Side-chain replacements in a nanobody against a Pseudomonas DUF1652 protein

The target was a DUF1652 domain-containing protein from Pseudomonas: MDTLSKLELETVLSSRLPHCTINCLINGDGSLSVEVTGPAADQFTIANIERSHYRGEEGVNRLAREILQEMVLARQASHTL

The starting nanobody, numbered sequentially along its chain, was: EVQLVESGGGVVQPGRSLRLSCAASGFTISDYSMHWVRQAPGKGLEWIGNIYYDGDTNYNPSLKSLVTISRDDSTNTLYLQMNSLRAEDTAIYYCARSLHGFLVIYNGRPVFGSWGKGTLVTVSS

Here is the predicted structure of the unmutated complex.
Amino acid sequence: MDTLSKLELETVLSSRLPHCTINCLINGDGSLSVEVTGPAADQFTIANIERSHYRGEEGVNRLAREILQEMVLARQASHTL
Amino acid sequence: EVQLVESGGGVVQPGRSLRLSCAASGFTISDYSMHWVRQAPGKGLEWIGNIYYDGDTNYNPSLKSLVTISRDDSTNTLYLQMNSLRAEDTAIYYCARSLHGFLVIYNGRPVFGSWGKGTLVTVSS
Repeated sequence: MDTLSKLELETVLSSRLPHCTINCLINGDGSLSVEVTGPAADQFTIANIERSHYRGEEGVNRLAREILQEMVLARQASHTL
Repeated sequence: EVQLVESGGGVVQPGRSLRLSCAASGFTISDYSMHWVRQAPGKGLEWIGNIYYDGDTNYNPSLKSLVTISRDDSTNTLYLQMNSLRAEDTAIYYCARSLHGFLVIYNGRPVFGSWGKGTLVTVSS
């Protein structure tokens, strides 16, 4: 698979974030955005994802781990602000 | 200690070009994704673009033809080249570091783990 499927990513993210709502969107410029709504109604948008950096099953799993990391970092940064 | 210090701002005439610098210390910029963002008076943050650890760049589509992001690994410095400046480009310009090059918005606010104090660019006749 040459490009990342949003369905595959939604599946992986949903399995790792079972209490969250996941929505993936491919933008008009070809970039990927991922929206995550947590159980406390906190909302993340992870945008500017370059799909060509994430190929195959390994690429999808790496992207999912990186999104999870960014969510943790964003909560931490928001807390200090 | 991670620090990002922007410079090169000032008053410029419409139609001119300007290059901004961001001096990084406490980390190696080629190990991260580096971003430029700006905030015009009375407006929210606007993402300009990024340069990935491997040198690839992505830009806000509305600004793509007007800006170029580069870096100099030997001086650990990030650059933003802006061309054909207009009054609407008046803003405080920030450099920021992210781990993966994503634009992360949490509860409506863009979030970066590290960013500088900004440099003011005023485009005026």

Every structure described here, and every gain, loss or lack of change, was computed rather than measured.

The first variant made the replacement Ile105→Tyr in CDR3, where isoleucine shared a backbone hydrogen bond with target Thr45. Predicted binding was essentially unchanged, and the starting design remained the running best. Tyrosine kept the bond and added packing against Thr45, apparently too little to matter alone.

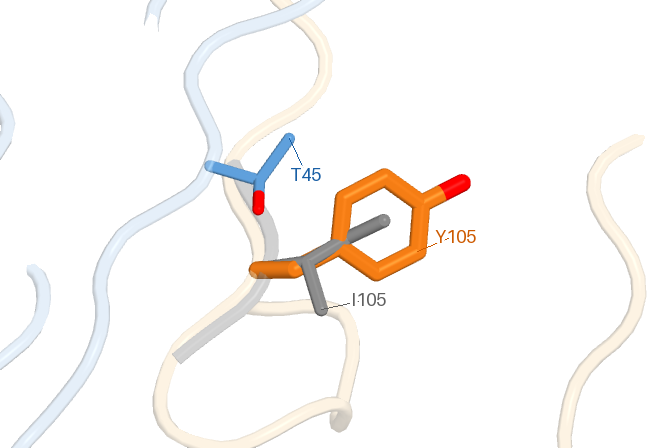
Ile105→Tyr beside target Thr45, with the old side chain gray, the new one orange and the target blue. Each close-up shows one of several predicted models, with close polar atoms joined by dashes; the description keeps to bonds found in a majority of the models.

Next came Tyr52→Arg + His100→Tyr + Gly113→Pro. In CDR2, Tyr52 had grazed target Asn48, Glu50 and His53. In CDR3, His100 had lain against target Glu66, Gln69 and Glu70, hydrogen-bonding to the latter two, while Gly113 had no steady partner. The combination was predicted to boost binding and became the running best. Arg52 packed and hydrogen-bonded with target His53, Tyr100 kept the packing and the Gln69 bond, and binder Leu99 and, lightly, Pro113 met target Leu73. Together these probably outweighed the hydrogen bonds that binder Asn50 and Asn58 lost to target Asn48.

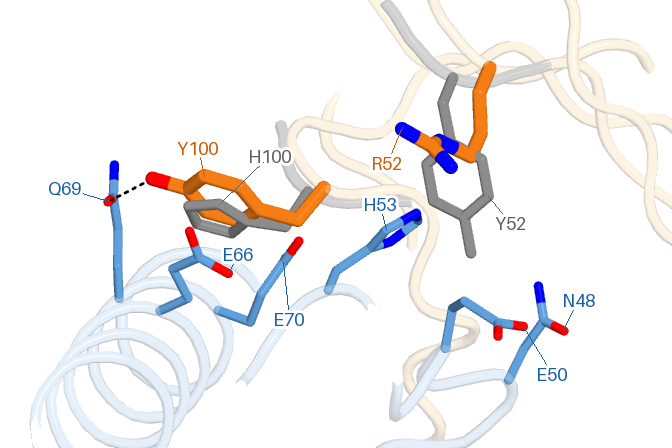
His100→Tyr and Tyr52→Arg with target Asn48, Glu50, His53, Glu66, Gln69 and Glu70.

Tyr100→Phe + Leu103→Ile + Ile105→Tyr altered the ring bonded to target Gln69 and two CDR3 residues paired with the target strand at Ala47 and Thr45. The predicted effect was neutral, and the variant was set aside. Phe100 traded the Gln69 bond for a backbone bond to target Glu70, Ile103 shifted its packing to target Asn48, and binder Tyr106 lost some helix contacts. These exchanges may have cancelled out.

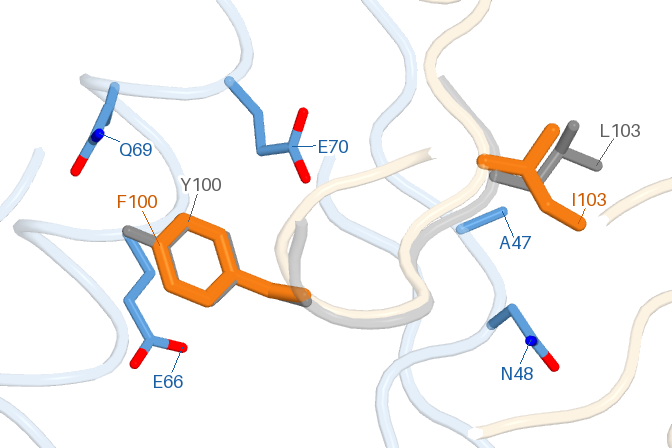
Tyr100→Phe and Leu103→Ile with target Ala47, Asn48, Glu66, Gln69 and Glu70.

Tyr53→Ser + Leu103→Ile + Val104→Ile + Ile105→Tyr repeated those two strand replacements and also changed Val104, which rested on target Glu70, and CDR2's Tyr53, which had no lasting contact. A predicted gain made this the running best. Ile104 reached target Phe44, Ile46 and Ala74 as well as Glu70, while its neighbours kept their backbone pairing. Its extra carbon plausibly filled space between the target's strand and helix, although no variant tested it alone.

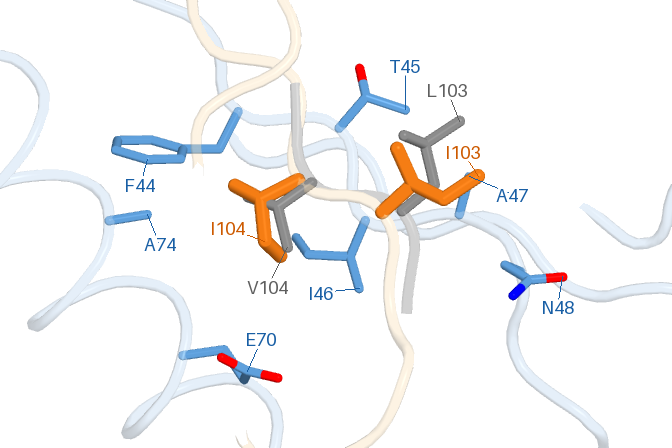
Leu103→Ile and Val104→Ile against target Phe44 through Asn48, Glu70 and Ala74.

Ile103→Asn + Ile104→Val + Tyr105→Leu rewrote that same stretch, which had packed along target Phe44 through Asn48. It was predicted to diminish binding and was dropped. The backbone bonds survived, but Val104 only brushed the target, Asn103 left target Asn48 and Leu105 left target Ala47. Strand pairing seemed to need support from side-chain packing.

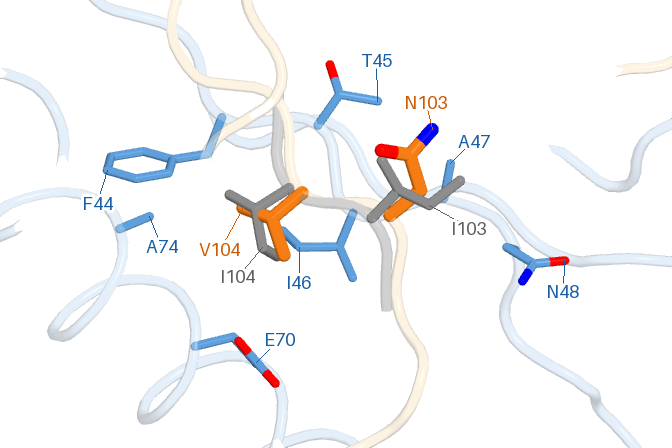
Ile104→Val and Ile103→Asn against target Phe44 through Asn48, Glu70 and Ala74.

In Ile103→Met + Tyr105→His + Asn107→Asp, the original CDR3 residues had made backbone bonds to target Ala47, Thr45 and Gln43, respectively, and Asn107 had also touched target Asp42. The predicted loss was large, and the running best stood. No reliable pose emerged, so repulsion between the new aspartate and Asp42 was only a possible explanation.

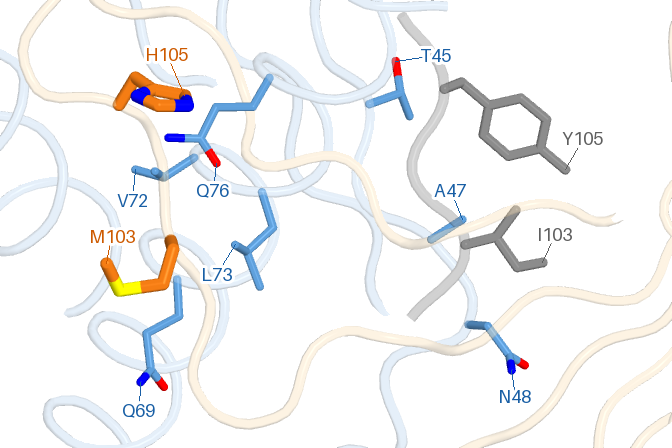
Ile103→Met and Tyr105→His laid onto the earlier design's pose, with target residues including Thr45, Ala47 and Asn48.

Ser98→Lys + Phe102→Ile + Tyr106→His also lay within CDR3. Ser98 had skimmed target Glu70, Phe102 had nestled among target Ile46, Ile49, Leu63, Glu66, Ile67 and Glu70, and Tyr106 had engaged target Asp42 and Phe44. This variant was predicted to diminish binding sharply and was discarded. It could not be placed with confidence, though losing two well-packed rings was a plausible cause.

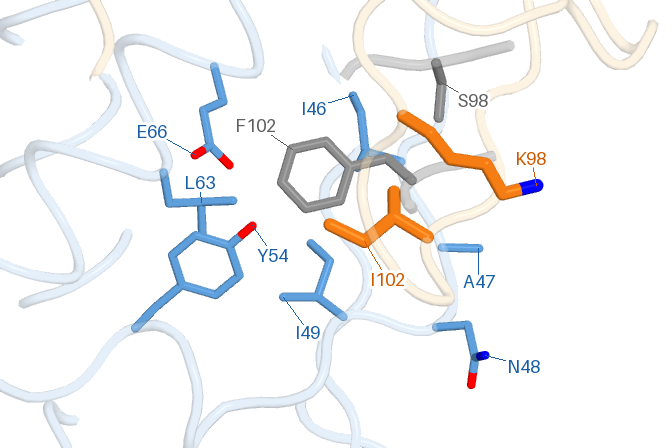
Phe102→Ile and Ser98→Lys with target residues including Ile46, Ile49, Tyr54, Leu63 and Glu66.

Tyr100→Trp + Gly101→Tyr + Ile103→Leu + Phe112→Val followed. Tyr100 had bonded to target Gln69 and Glu70, Gly101's backbone to target Asn48, and Ile103's to target Ala47, while Phe112 had scarcely reached target Ala77. A large predicted loss ruled the set out. Its pose was too uncertain to interpret, but a bulky ring in place of glycine might have distorted the loop.

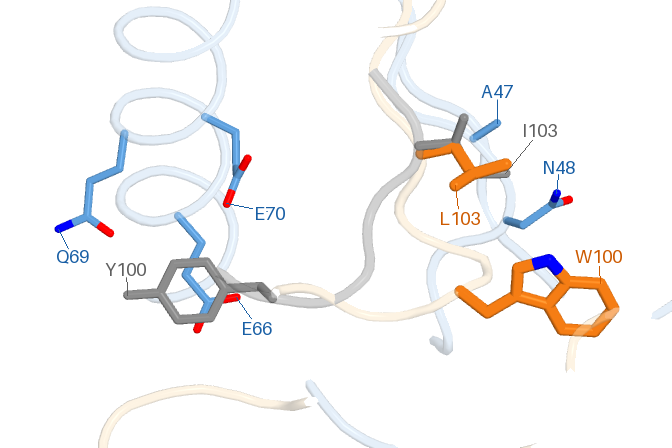
Ile103→Leu and Tyr100→Trp with target Ala47, Asn48, Glu66, Gln69 and Glu70.

Arg52→Ser + Asn58→Thr + Phe102→Trp + Ile104→Gly changed two CDR2 residues then lightly touching target His53 and Asn48, plus the two side chains lodged between the target's strand and helix. The result was a predicted loss, and nothing was retained. Trp102 kept phenylalanine's partners, but Gly104 gave up isoleucine's packing, and binder Tyr100 lost its hold on target Glu70. The space vacated at 104 seemed the likeliest cause.

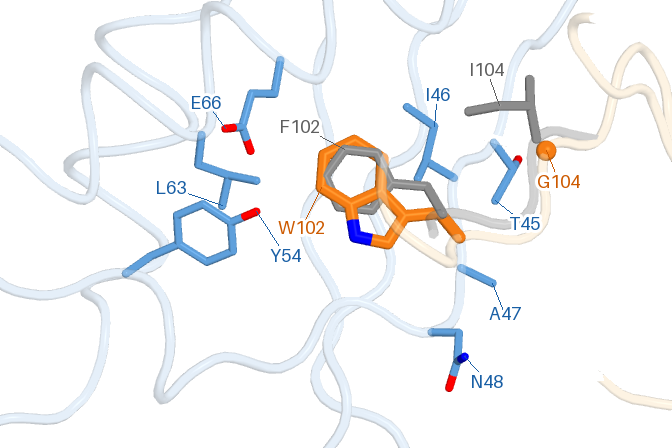
Phe102→Trp and Ile104→Gly with target Thr45 through Asn48, Tyr54, Leu63 and Glu66.

Ile103→Met alone replaced a side chain lying over target Ala47 and Asn48. It was predicted to diminish binding, so isoleucine stayed. Methionine preserved the backbone bond and packing at Ala47 but no longer covered Asn48. A flexible, unbranched chain probably supported this strand less well.

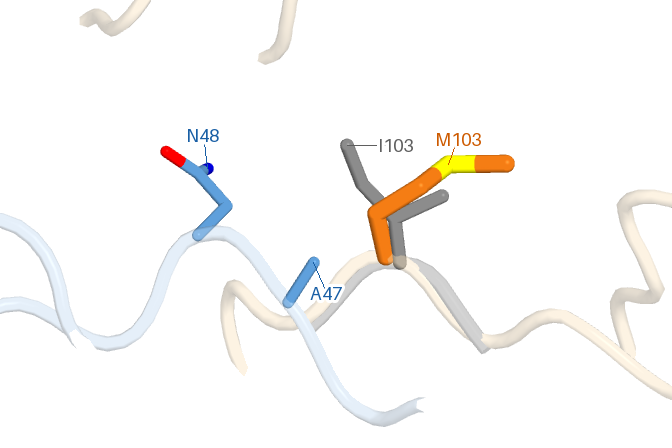
Ile103→Met beside target Ala47 and Asn48.

Before Ile104→Tyr + Tyr105→Phe + Tyr106→Arg, Ile104 had bridged the target's strand and helix, Tyr105 had covered target Thr45 and Ala47, and Tyr106 had hydrogen-bonded to target Asp42. The variant brought a predicted loss and was not kept. Arg106 formed a salt bridge with Asp42 and Phe105 held the same contacts, but Tyr104 exchanged target Ile46 and Glu70 for Met71 and Arg75. The new charge pair apparently could not offset that shift or the missing ring at 106.

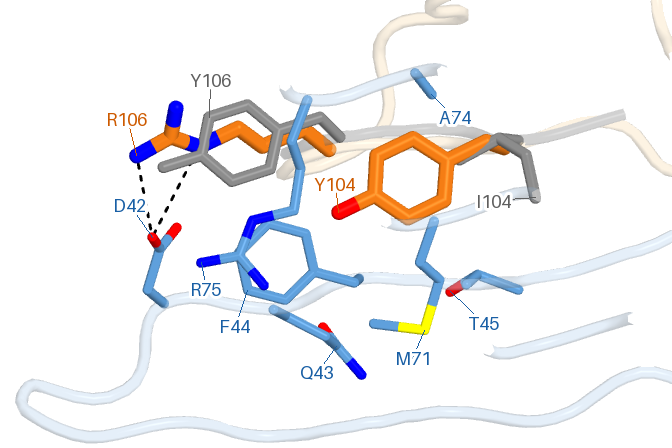
Ile104→Tyr and Tyr106→Arg with target Asp42 through Thr45, Met71, Ala74 and Arg75.

Pro110→Leu changed a CDR3 residue with no persistent target contact. It was predicted to boost binding and joined the running best. Leucine made no steady contact either, although binder Tyr106 regained packing against target Ser78. The contacts explained little; removing proline's backbone constraint may have let the loop settle.

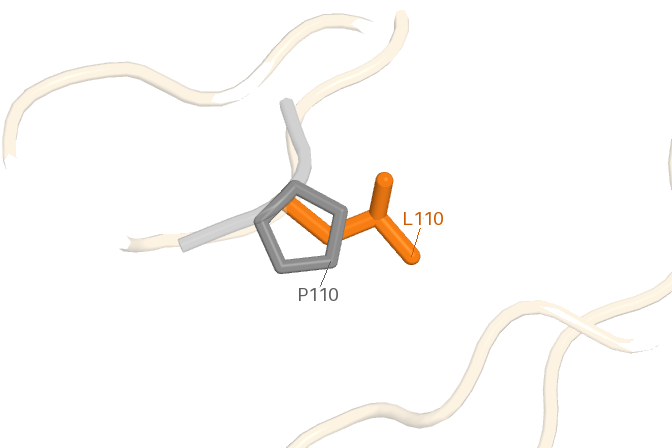
Pro110→Leu, with no target residue near enough to be drawn.

In Arg52→Glu + Asp56→Glu + Ser98→Gly + Ile104→Leu, Arg52 had leaned on target His53, CDR2's Asp56 had grazed it, Ser98 had skimmed target Glu70, and Ile104 had met target Phe44 and Glu70. The predicted loss was large, leaving the running best in place. Leu104 packed broadly, but Glu52 left His53, binder Leu99 lost its backbone bond to Glu70, and binder Phe102 lost target Ile67. Added negative charge near an acidic surface, or a loop loosened by glycine, could have been responsible.

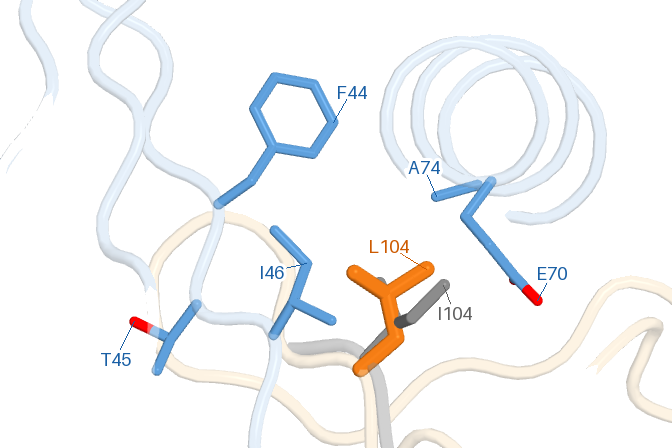
Ile104→Leu among target Phe44, Thr45, Ile46, Glu70 and Ala74.

Arg52→Lys + Phe102→Arg + Ile104→Tyr replaced the contact with target His53, the ring in the largely hydrophobic pocket, and the side chain on target Phe44 and Glu70. Predicted binding stayed about level, and the variant was not adopted. Lys52 formed a salt bridge with target Glu50. Arg102 formed others with target Glu66 and Glu70, hydrogen-bonded to target Tyr54, and still lay along target Ile46 and Ile49. Tyr104 also bonded to Glu70. These polar contacts may have balanced the packing lost in the pocket and at binder Leu99.

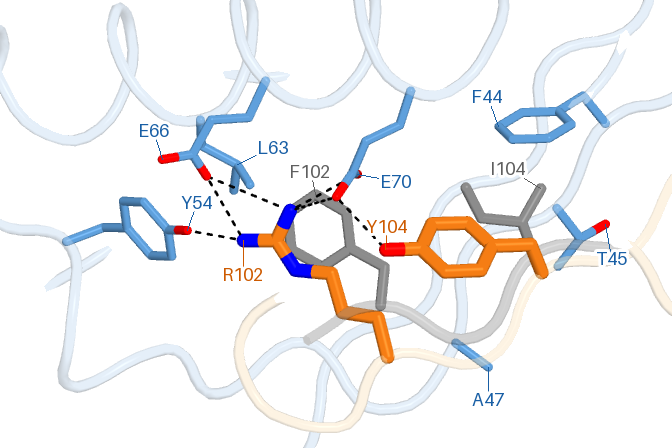
Phe102→Arg and Ile104→Tyr with target residues including Phe44, Tyr54, Leu63, Glu66 and Glu70.

Leu99→Gln + Tyr100→Trp + Phe102→Tyr + Pro113→Ile involved the helix-facing side of CDR3, where Leu99 and Pro113 had touched target Leu73, Tyr100 had bonded to target Gln69, and Phe102 had filled the pocket. Neither gain nor loss was predicted, so the running best held. Trp100 and Tyr102 both hydrogen-bonded to target Glu66, perhaps compensating for the lost Leu73 packing and the lost bond from binder Gly101 to target Asn48.

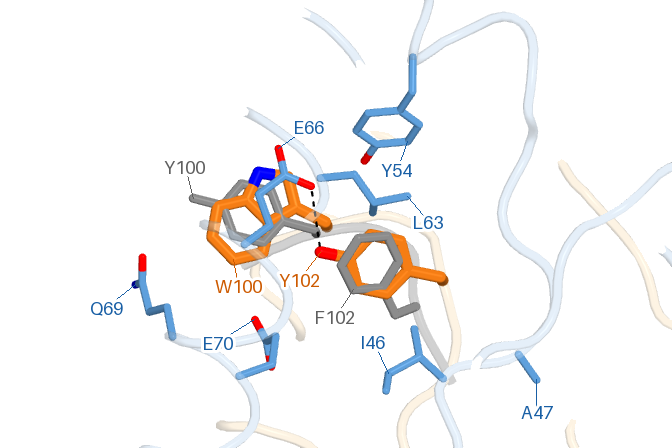
Phe102→Tyr and Tyr100→Trp with target residues including Ile46, Leu63, Glu66, Gln69 and Glu70.

Asp56→Gly removed a side chain that only just reached target His53. The predicted effect was neutral, and aspartate stayed. Gly56 had no steady partner, and although binder Asn50 recovered its bond to target Asn48, position 56 appeared peripheral.

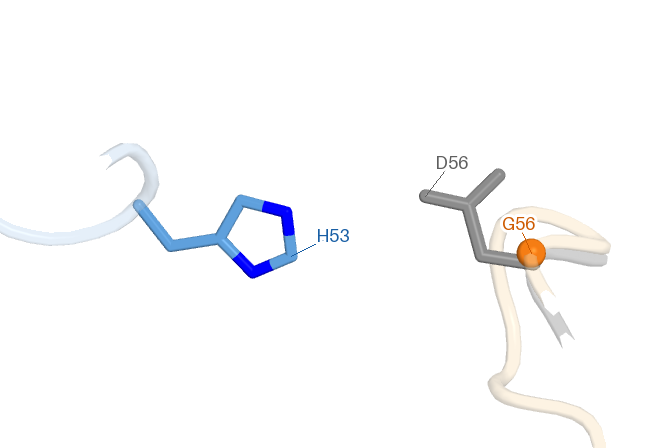
Asp56→Gly near target His53.

Asp56→Thr + Leu99→Asn + Ile103→Leu changed that position again, along with Leu99, which lay against target Gln69 and Leu73, and Ile103, which covered target Ala47 and Asn48. Predicted binding was little changed, and the replacements were not carried forward. Asn99 hydrogen-bonded to target Glu70 but gave up the packing, Thr56 made no lasting contact, and Leu103 matched isoleucine's contacts. The preserved strand packing may have made the other changes tolerable.

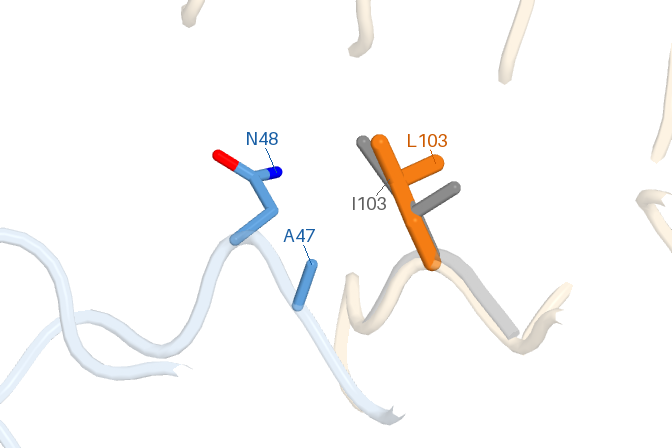
Ile103→Leu beside target Ala47 and Asn48.

The best design overall carried Tyr52→Arg + Tyr53→Ser + His100→Tyr + Leu103→Ile + Val104→Ile + Ile105→Tyr + Pro110→Leu + Gly113→Pro. It showed a large predicted gain over the start, with a confidently modelled interface. Its sequence was: EVQLVESGGGVVQPGRSLRLSCAASGFTISDYSMHWVRQAPGKGLEWIGNIRSDGDTNYNPSLKSLVTISRDDSTNTLYLQMNSLRAEDTAIYYCARSLYGFIIYYNGRLVFPSWGKGTLVTVSS

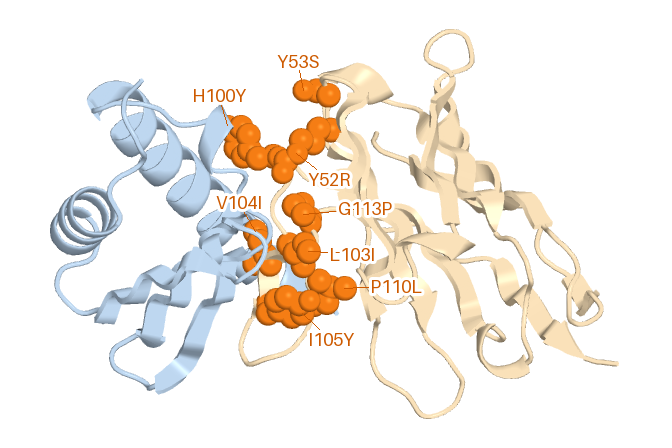
The whole final complex, with the target pale blue, the binder pale orange and side chains that differ from the start as orange spheres.

The predictions favored a CDR3 whose backbone paired at 103, 105 and 107 with target Ala47, Thr45 and Gln43, while the intervening side chains packed between the target's strand and helix. Phenylalanine suited 102, although arginine and tyrosine, which reached the acidic rim of its pocket, appeared in neutral combinations. Position 103 favored branched isoleucine or leucine over methionine, 104 a substantial hydrophobic side chain such as isoleucine, and 106 a tyrosine against target Asp42 and Phe44. The models also favored an aromatic ring at 100 over target Glu66 and Glu70, a positive residue at 52 near target Glu50 and His53, and leucine over proline at 110, the only gain traced to a single replacement.

Apart from methionine at 103, the choices to avoid were seen only in combinations and so remained suspects. Predicted losses accompanied shrinking 104, putting bulk on Gly101, replacing Phe102 with isoleucine, giving up Tyr106 or Ser98, and placing acidic side chains at 52 or 107, close to the target's own carboxylates.